The surface this nanobody covered on its target, a YCII-related domain-containing protein from Pseudomonadota, combined β-strands with neighboring helices and loops, offering charged side chains alongside hydrophobic ones. Every structure and binding outcome described here came from computation rather than experiment.

Target sequence: MLYASFARVRPDKVDKLQAWLAELMRRRAEVLESFRQEGTREEQAYLLPDGQGFVLVHITDADDSDQANAAYETSSLPIDIEHHAMLEECLAERLPLRPSYRCTAAGD

Starting nanobody: QVQLVESGGGLVQAGGSLRLSCAASGYSVSDYNNGWFRQAPGKEREGVAAMTRSTGSRLYADSVKGRFTISRDKGKNTVYLQMDSLKPEDTATYYCAAWDYSFWPGFIDHWGQGTQVTVSS

Co-folded model of the target and the binder:
Amino acid sequence: MLYASFARVRPDKVDKLQAWLAELMRRRAEVLESFRQEGTREEQAYLLPDGQGFVLVHITDADDSDQANAAYETSSLPIDIEHHAMLEECLAERLPLRPSYRCTAAGD
Amino acid sequence: QVQLVESGGGLVQAGGSLRLSCAASGYSVSDYNNGWFRQAPGKEREGVAAMTRSTGSRLYADSVKGRFTISRDKGKNTVYLQMDSLKPEDTATYYCAAWDYSFWPGFIDHWGQGTQVTVSS
């Protein structure tokens, strides 16, 4: 099932966050280990510009987002620890958006 | 107003046990993911146990598996951490937390003030 989350990026941290997202792409094997713990199949991240700065848009395909999140929060993998620290430094507020439309062919 | 209050910390000898409690007010513990985190001086805060709101599944950091147990009591609106076979390495300030956000990127919505656990050798 697809899940999306949104957070405002701190204005002075956009370049740092972009560099980290590029680093995640280079460290694919470690990202896949994190996916196995989470039950994640795919993820994408976008830095969406608007009139106030940037929003991090994160899209995940996983079976259970609460399970995937709990695995991430309790992970001791180095990449997950680094990711926690990076997000804490670079993100300001969460934007609690929900889908205005959702349709799935599956039973999830 | 949402509040989380930890209790049950203290000084214990290695191999001993403690039970931490996290009394929640302003929300139901079953509407949130619940977790226990710890931070030792000079180290990053780390998650040690979580319980999902969706299924009540329990997840543990590798360093505490088989020794720690997270649970909750809906009637008392309280989350617990049973800590057995304690080691000096478990010495830290322990925090309870609750969150209802989607996976990644997320923020922990609510934190307690912390309770100290000290394990002497």

Numbering ran sequentially along each chain, without an antibody scheme. Each variant was built on the working design, the best so far, and compared with it.

The first variant combined S28T in CDR1, S57R in CDR2 and W99Y in CDR3, and it scored below the starting design. Thr28 made no lasting contact, while Arg57 hydrogen-bonded to target Gln67. Tyr99 still rested against target Asn69 and Glu73 but lacked the tryptophan's hydrogen bond to Asn69. Two hydrogen bonds elsewhere also vanished, and these losses probably outweighed the gain.

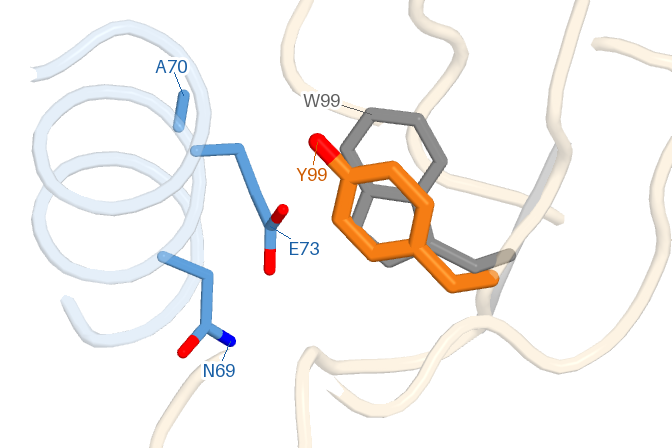
W99Y beside target Asn69, Ala70 and Glu73, with the old side chain gray, the new one orange and target residues blue. Only one of the repeated predictions is pictured each time, with dashes for its possible hydrogen bonds; only those that persist from model to model count as bonds in the text.

T52H in CDR2 with W104F in CDR3 scored far below the start. Thr52 had lain against target Asp66, and Trp104 against His58, Tyr72, His83 and Leu87. The variant had no reliable pose, so contacts could not explain the drop.

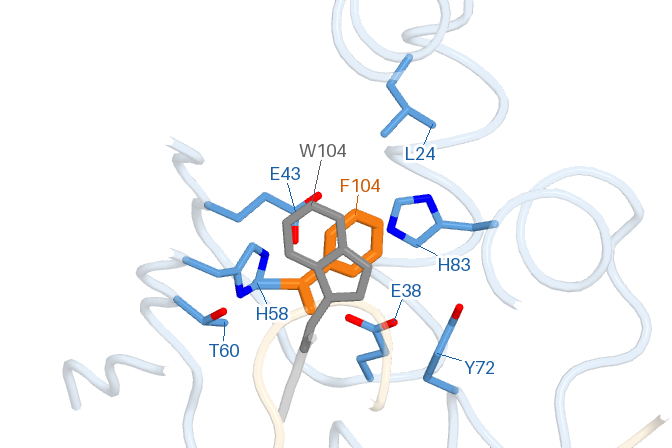
W104F near target His58, Tyr72 and His83.

Next came T55S and S57R in CDR2 with F103R in CDR3, which scored below the start. Ser55 lost a marginal contact, and Arg57 again reached target Gln67. Phe103 had nestled among target residues including His58, Thr60 and Tyr72, whereas arginine kept only the backbone hydrogen bond to Ser5. A charged chain was probably a poor replacement for that enclosed ring.

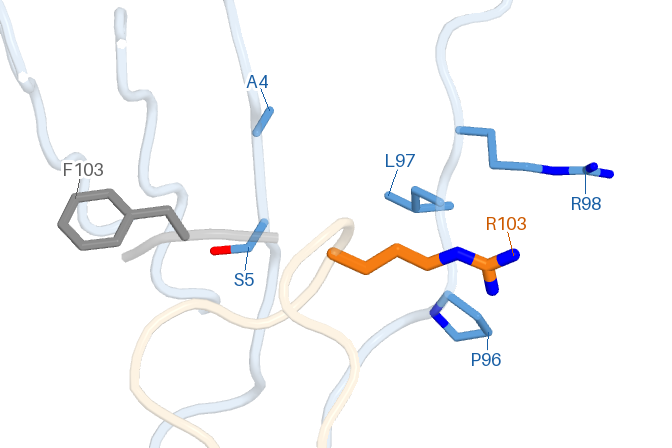
F103R near target Ser5, Pro96 and Arg98, with the old binder laid onto the new pose.

R53Q and L59I in CDR2, together with Y101K in CDR3, also scored below the start. Ile59 kept leucine's contacts with the target helix, and Lys101 lay against target Asp66 where tyrosine had met Arg94. Neutral Gln53 gave up the salt bridge to Asp66, a plausible cost.

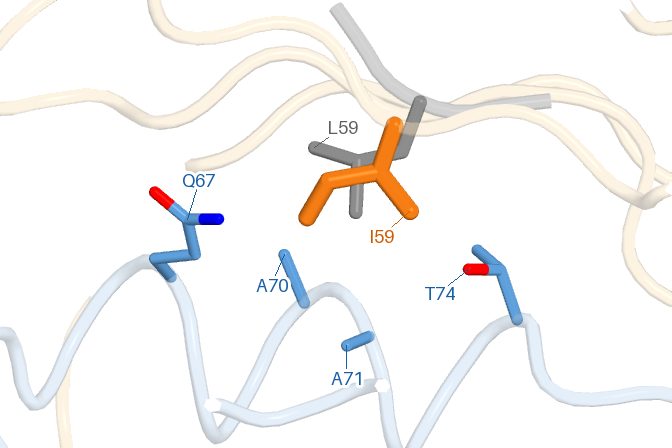
L59I beside target Gln67, Ala70 and Ala71.

Three adjacent CDR3 substitutions, F103W, W104Y and P105R, scored about level with the start and were not kept. Trp103 leaned only on target Ser5, Tyr104 retained His58, His83 and Leu87, and Arg105 merely grazed a surface where proline had fitted closely. The thinner contacts did not explain the unchanged result.

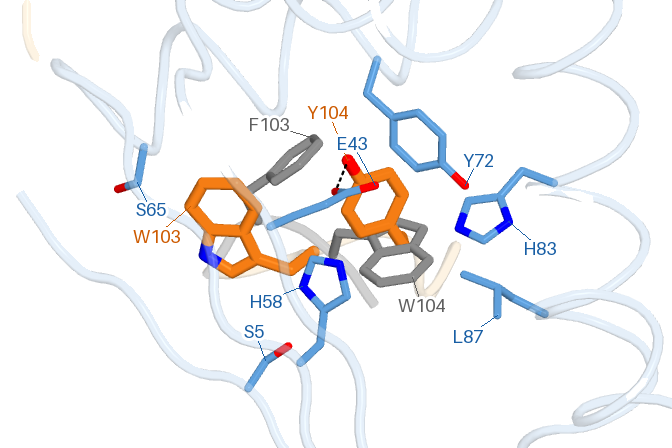
W104Y and F103W near target Ser5, His58, His83 and Leu87.

Y101G, S102Y and W104F, also in CDR3, scored above the start and became the working design. Gly101 gave up tyrosine's contact with target Arg94, but its backbone hydrogen-bonded to Ser65 and Asp66. Tyr102 reached target Tyr3 and Arg98, where serine had hardly touched anything. Phe104 stayed against target His58 and Leu87, while the binder's Phe103 moved over to Arg94 and Pro96. Glycine's flexibility may have let the loop resettle, though no substitution could be credited alone.

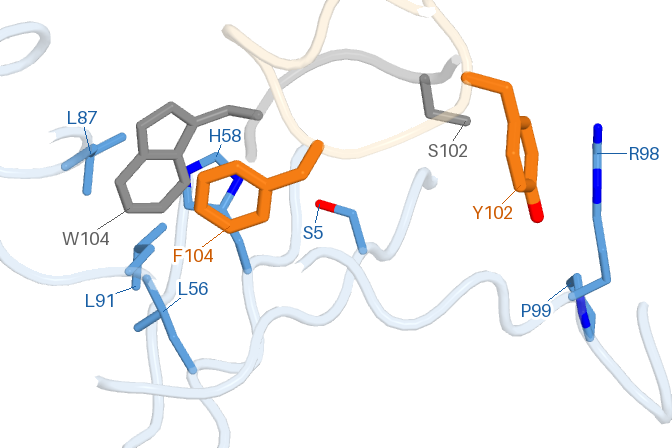
W104F and S102Y near target His58, Leu87 and Arg98, with the old binder laid onto the new pose.

L59D in CDR2 and P105D in CDR3 scored above that design and were carried forward. Asp59 kept leucine's contacts with target Ala70 and Ala71 but lost Gln67. Position 105 traded contact with target Tyr72 for a salt bridge to Arg94, and the binder's Phe104 shifted toward Tyr3, Thr60 and Ser65. The new charge pairing seemed the likeliest benefit.

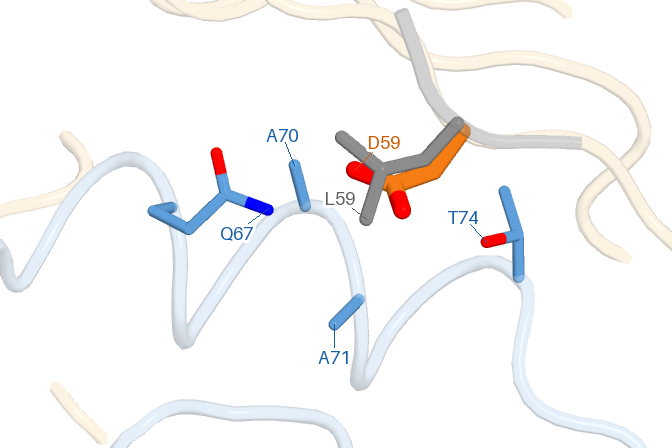
L59D beside target Gln67, Ala70 and Ala71.

With T52H and the reversal D59L, both in CDR2, the next variant scored far below the working design. Thr52 had touched target Asp66 and Gln67, and Asp59 the nearby alanines. No dependable complex emerged to show what had changed.

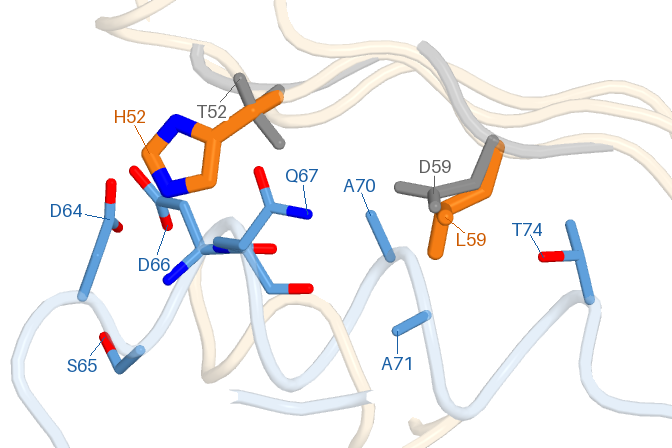
T52H and D59L near target Asp66, Gln67 and Ala70, with the variant laid onto the earlier pose.

N33D, S54L and F107I, one in each CDR, scored far below the working design too, leaving the pose uncertain. Asn33 and Ser54 had hydrogen-bonded to target Asp66 and Asp64, and Phe107 had covered the target strand from Leu91 to Arg94. Placing an acid beside Asp66, removing a hydroxyl or losing the ring could each have hurt.

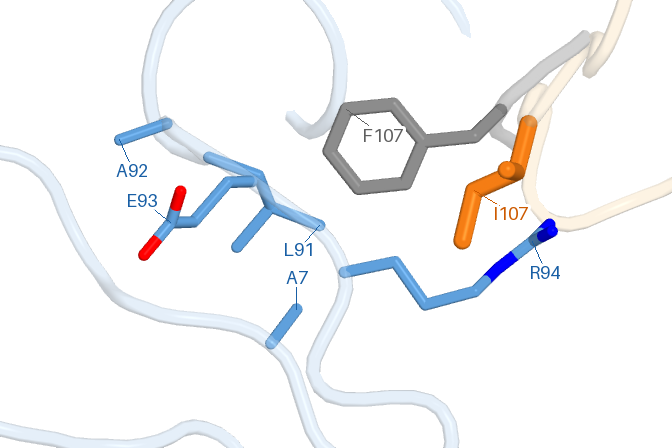
F107I near target Leu91 through Arg94, with the variant laid onto the earlier pose.

S57D in CDR2, with F104Y and D105I in CDR3, scored well below the working design, a large drop. Asp57 lost serine's hydrogen bond to target Gln67. Tyr104 remained against target His58 and Thr60 but left Tyr3 and Ser65. Ile105 found hydrophobic partners in target Leu56 and Leu87, which apparently did not repay the lost salt bridge to Arg94.

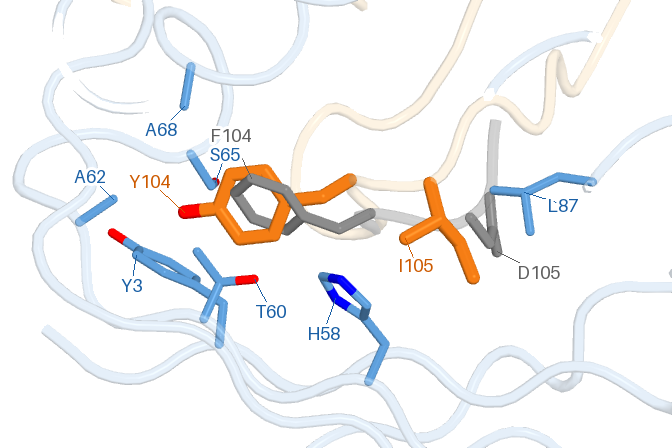
F104Y and D105I near target Tyr3, His58, Thr60 and Leu87.

N33A in CDR1, joined by G101L and F104R in CDR3, scored far below the working design. Ala33 lost its hydrogen bond to the backbone of target Asp66, and Leu101 lost glycine's bonds to Ser65 and Asn69. Arg104 formed a salt bridge with target Glu38 but abandoned His58 and Ala68, and the binder's Arg53 let go of Asp66. One new charge pair seemed too little compensation.

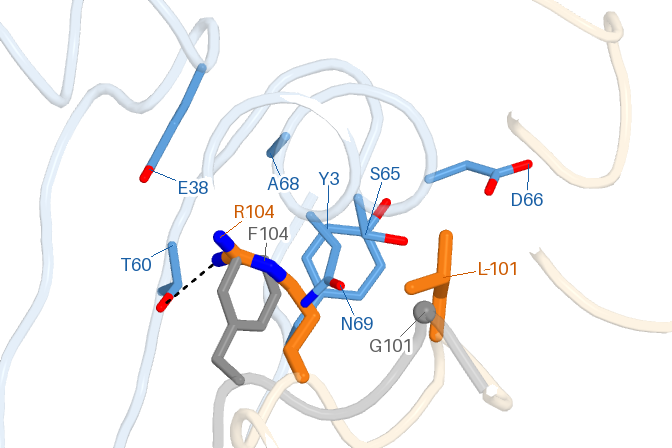
F104R and G101L near target Glu38, Thr60 and Asp66.

T52H and D59L then returned, accompanied by W99K in CDR3, and this variant scored above the working design and replaced it. His52 kept threonine's contacts and added a hydrogen bond to target Asp64, while Leu59 covered Ala70 and Ala71 as aspartate had. Since the same pair had fared so poorly alone, W99K made the difference in this setting. Its contacts did not explain why: lysine gave up tryptophan's contact with target Glu73 and sat near the like-charged Arg94. Perhaps removing the bulky ring let the loops accommodate the histidine.

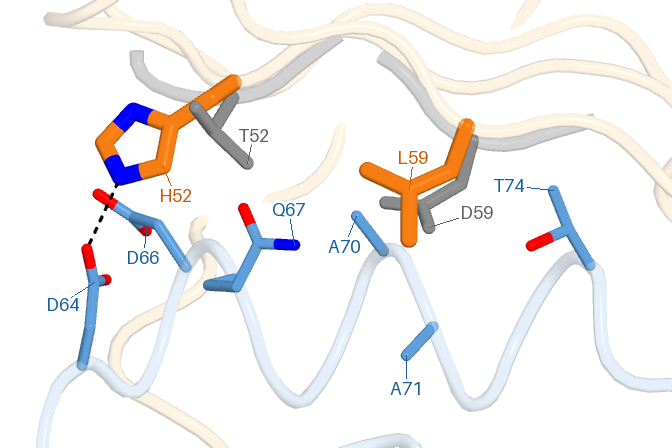
D59L and T52H near target Asp64, Asp66, Gln67 and Ala70.

The CDR3 pair F104A and D109T scored far below this new working design and gave no trustworthy pose. It removed both the ring lodged among target Tyr3, His58 and Thr60 and a salt bridge to Arg94, and either might have mattered.

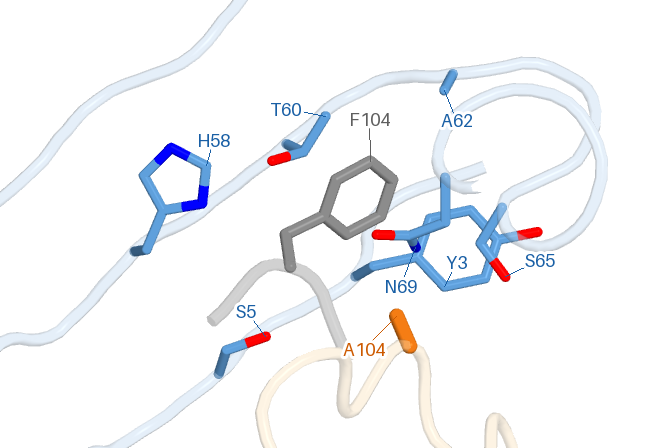
F104A near target Tyr3, His58 and Thr60, with the variant laid onto the earlier pose.

D100Y and Y102N, in the same loop, also scored far below the working design. Tyr100 only brushed target Arg98, where aspartate had made a salt bridge. Asn102 lost the ring's contacts with target Tyr3 and Arg98, bonding to Asp66 through its backbone instead. Releasing Arg98 from both partners was probably costly, as was losing backbone bonds at the binder's Gly101.

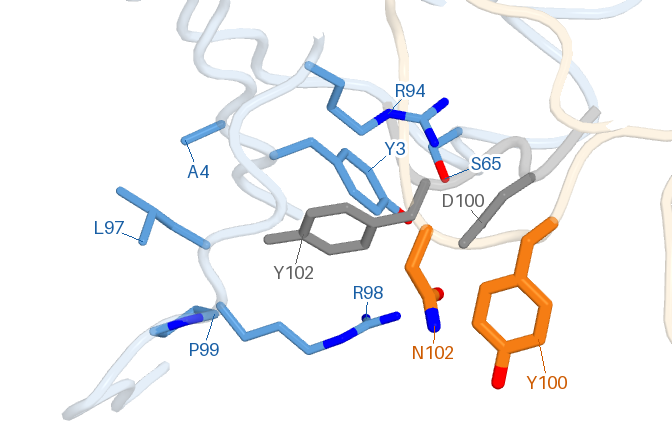
Y102N and D100Y near target Tyr3, Arg94 and Arg98.

After K99S, F103E and F104I, again in CDR3, the variant scored far below the working design, with no credible placement on the target. Serine removed the like charge near target Arg94. However, the ring against target Arg94 and Pro96 became an acid, and the ring against His58 became a branched chain, so lost aromatic packing was a reasonable suspect.

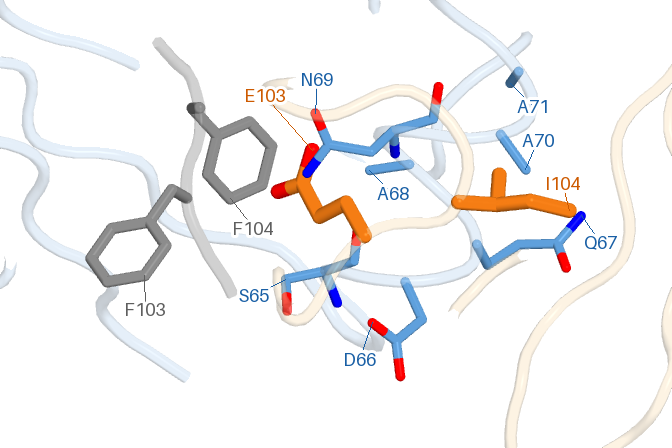
F104I and F103E near target Ser65, Ala68 and Asn69, with the variant laid onto the earlier pose.

Y102S and F104W restored two original CDR3 residues and scored below the working design. Ser102 hydrogen-bonded to target Arg98 but no longer packed there. Trp104 preserved the backbone bonds to target Ser5 and His58 while shifting toward Glu38 and Asn69. Neither residue still lay against target Tyr3, which may have contributed.

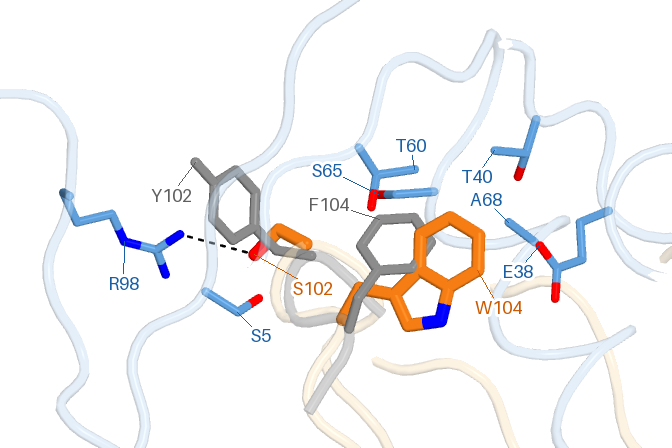
F104W and Y102S near target Ser5, Glu38, Thr60 and Arg98.

N33M in CDR1, with Y102Q and F104A in CDR3, scored far below the working design. Met33 spread along the target helix but lost the hydrogen bond to Asp66. Gln102 held target Arg98 without reaching Tyr3, and Ala104 packed only on Tyr3, probably leaving much of the ring's space empty.

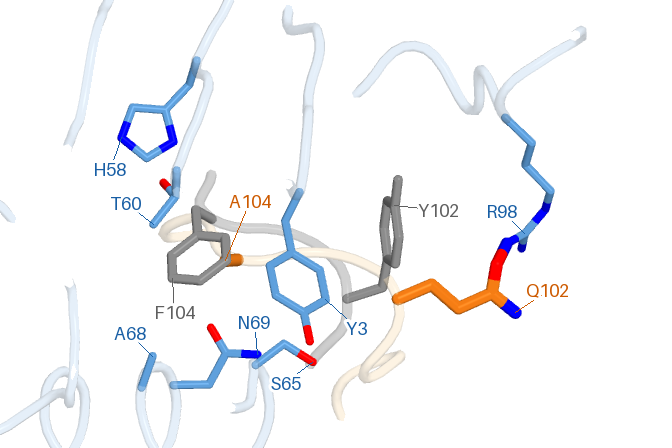
F104A and Y102Q near target Tyr3, His58, Thr60 and Arg98.

The best design overall was therefore the one completed by T52H, D59L and W99K. It scored far above the start, with a confidently predicted interface, and carried T52H, W99K, Y101G, S102Y, W104F and P105D, with position 59 back at leucine.

Final nanobody: QVQLVESGGGLVQAGGSLRLSCAASGYSVSDYNNGWFRQAPGKEREGVAAMHRSTGSRLYADSVKGRFTISRDKGKNTVYLQMDSLKPEDTATYYCAAKDGYFFDGFIDHWGQGTQVTVSS

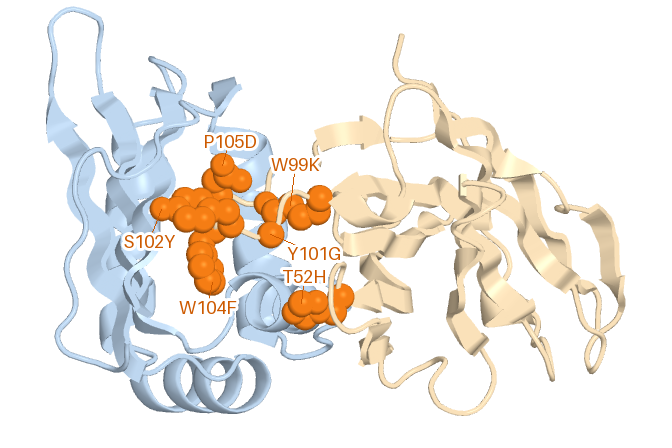
The final complex, with the target pale blue, the binder pale orange and side chains differing from the start as orange spheres.

For this target, the predictions favored an aromatic CDR3 flanked by acids, although grouped substitutions left most individual contributions uncertain. Phe104 sat among target Tyr3, His58 and Thr60, with Tyr102 against Tyr3 and Arg98, Phe103 against Arg94 and Pro96, and Phe107 along the adjoining strand. The binder's Asp100 paired with target Arg98, and Asp105 and Asp109 with Arg94. Glycine at 101 brought the loop's backbone to the target helix.

Around target Asp64 and Asp66, the predictions favored hydrogen-bond donors and positive charge, supplied by the binder's Asn33, Arg53 and His52, though histidine there fared well only alongside Lys99. Position 59 accepted leucine or aspartate, depending on context. The changes to avoid were replacing the CDR3 rings with small, aliphatic or charged side chains, removing the acids facing the target's arginines, and giving up the polar contacts with Asp66.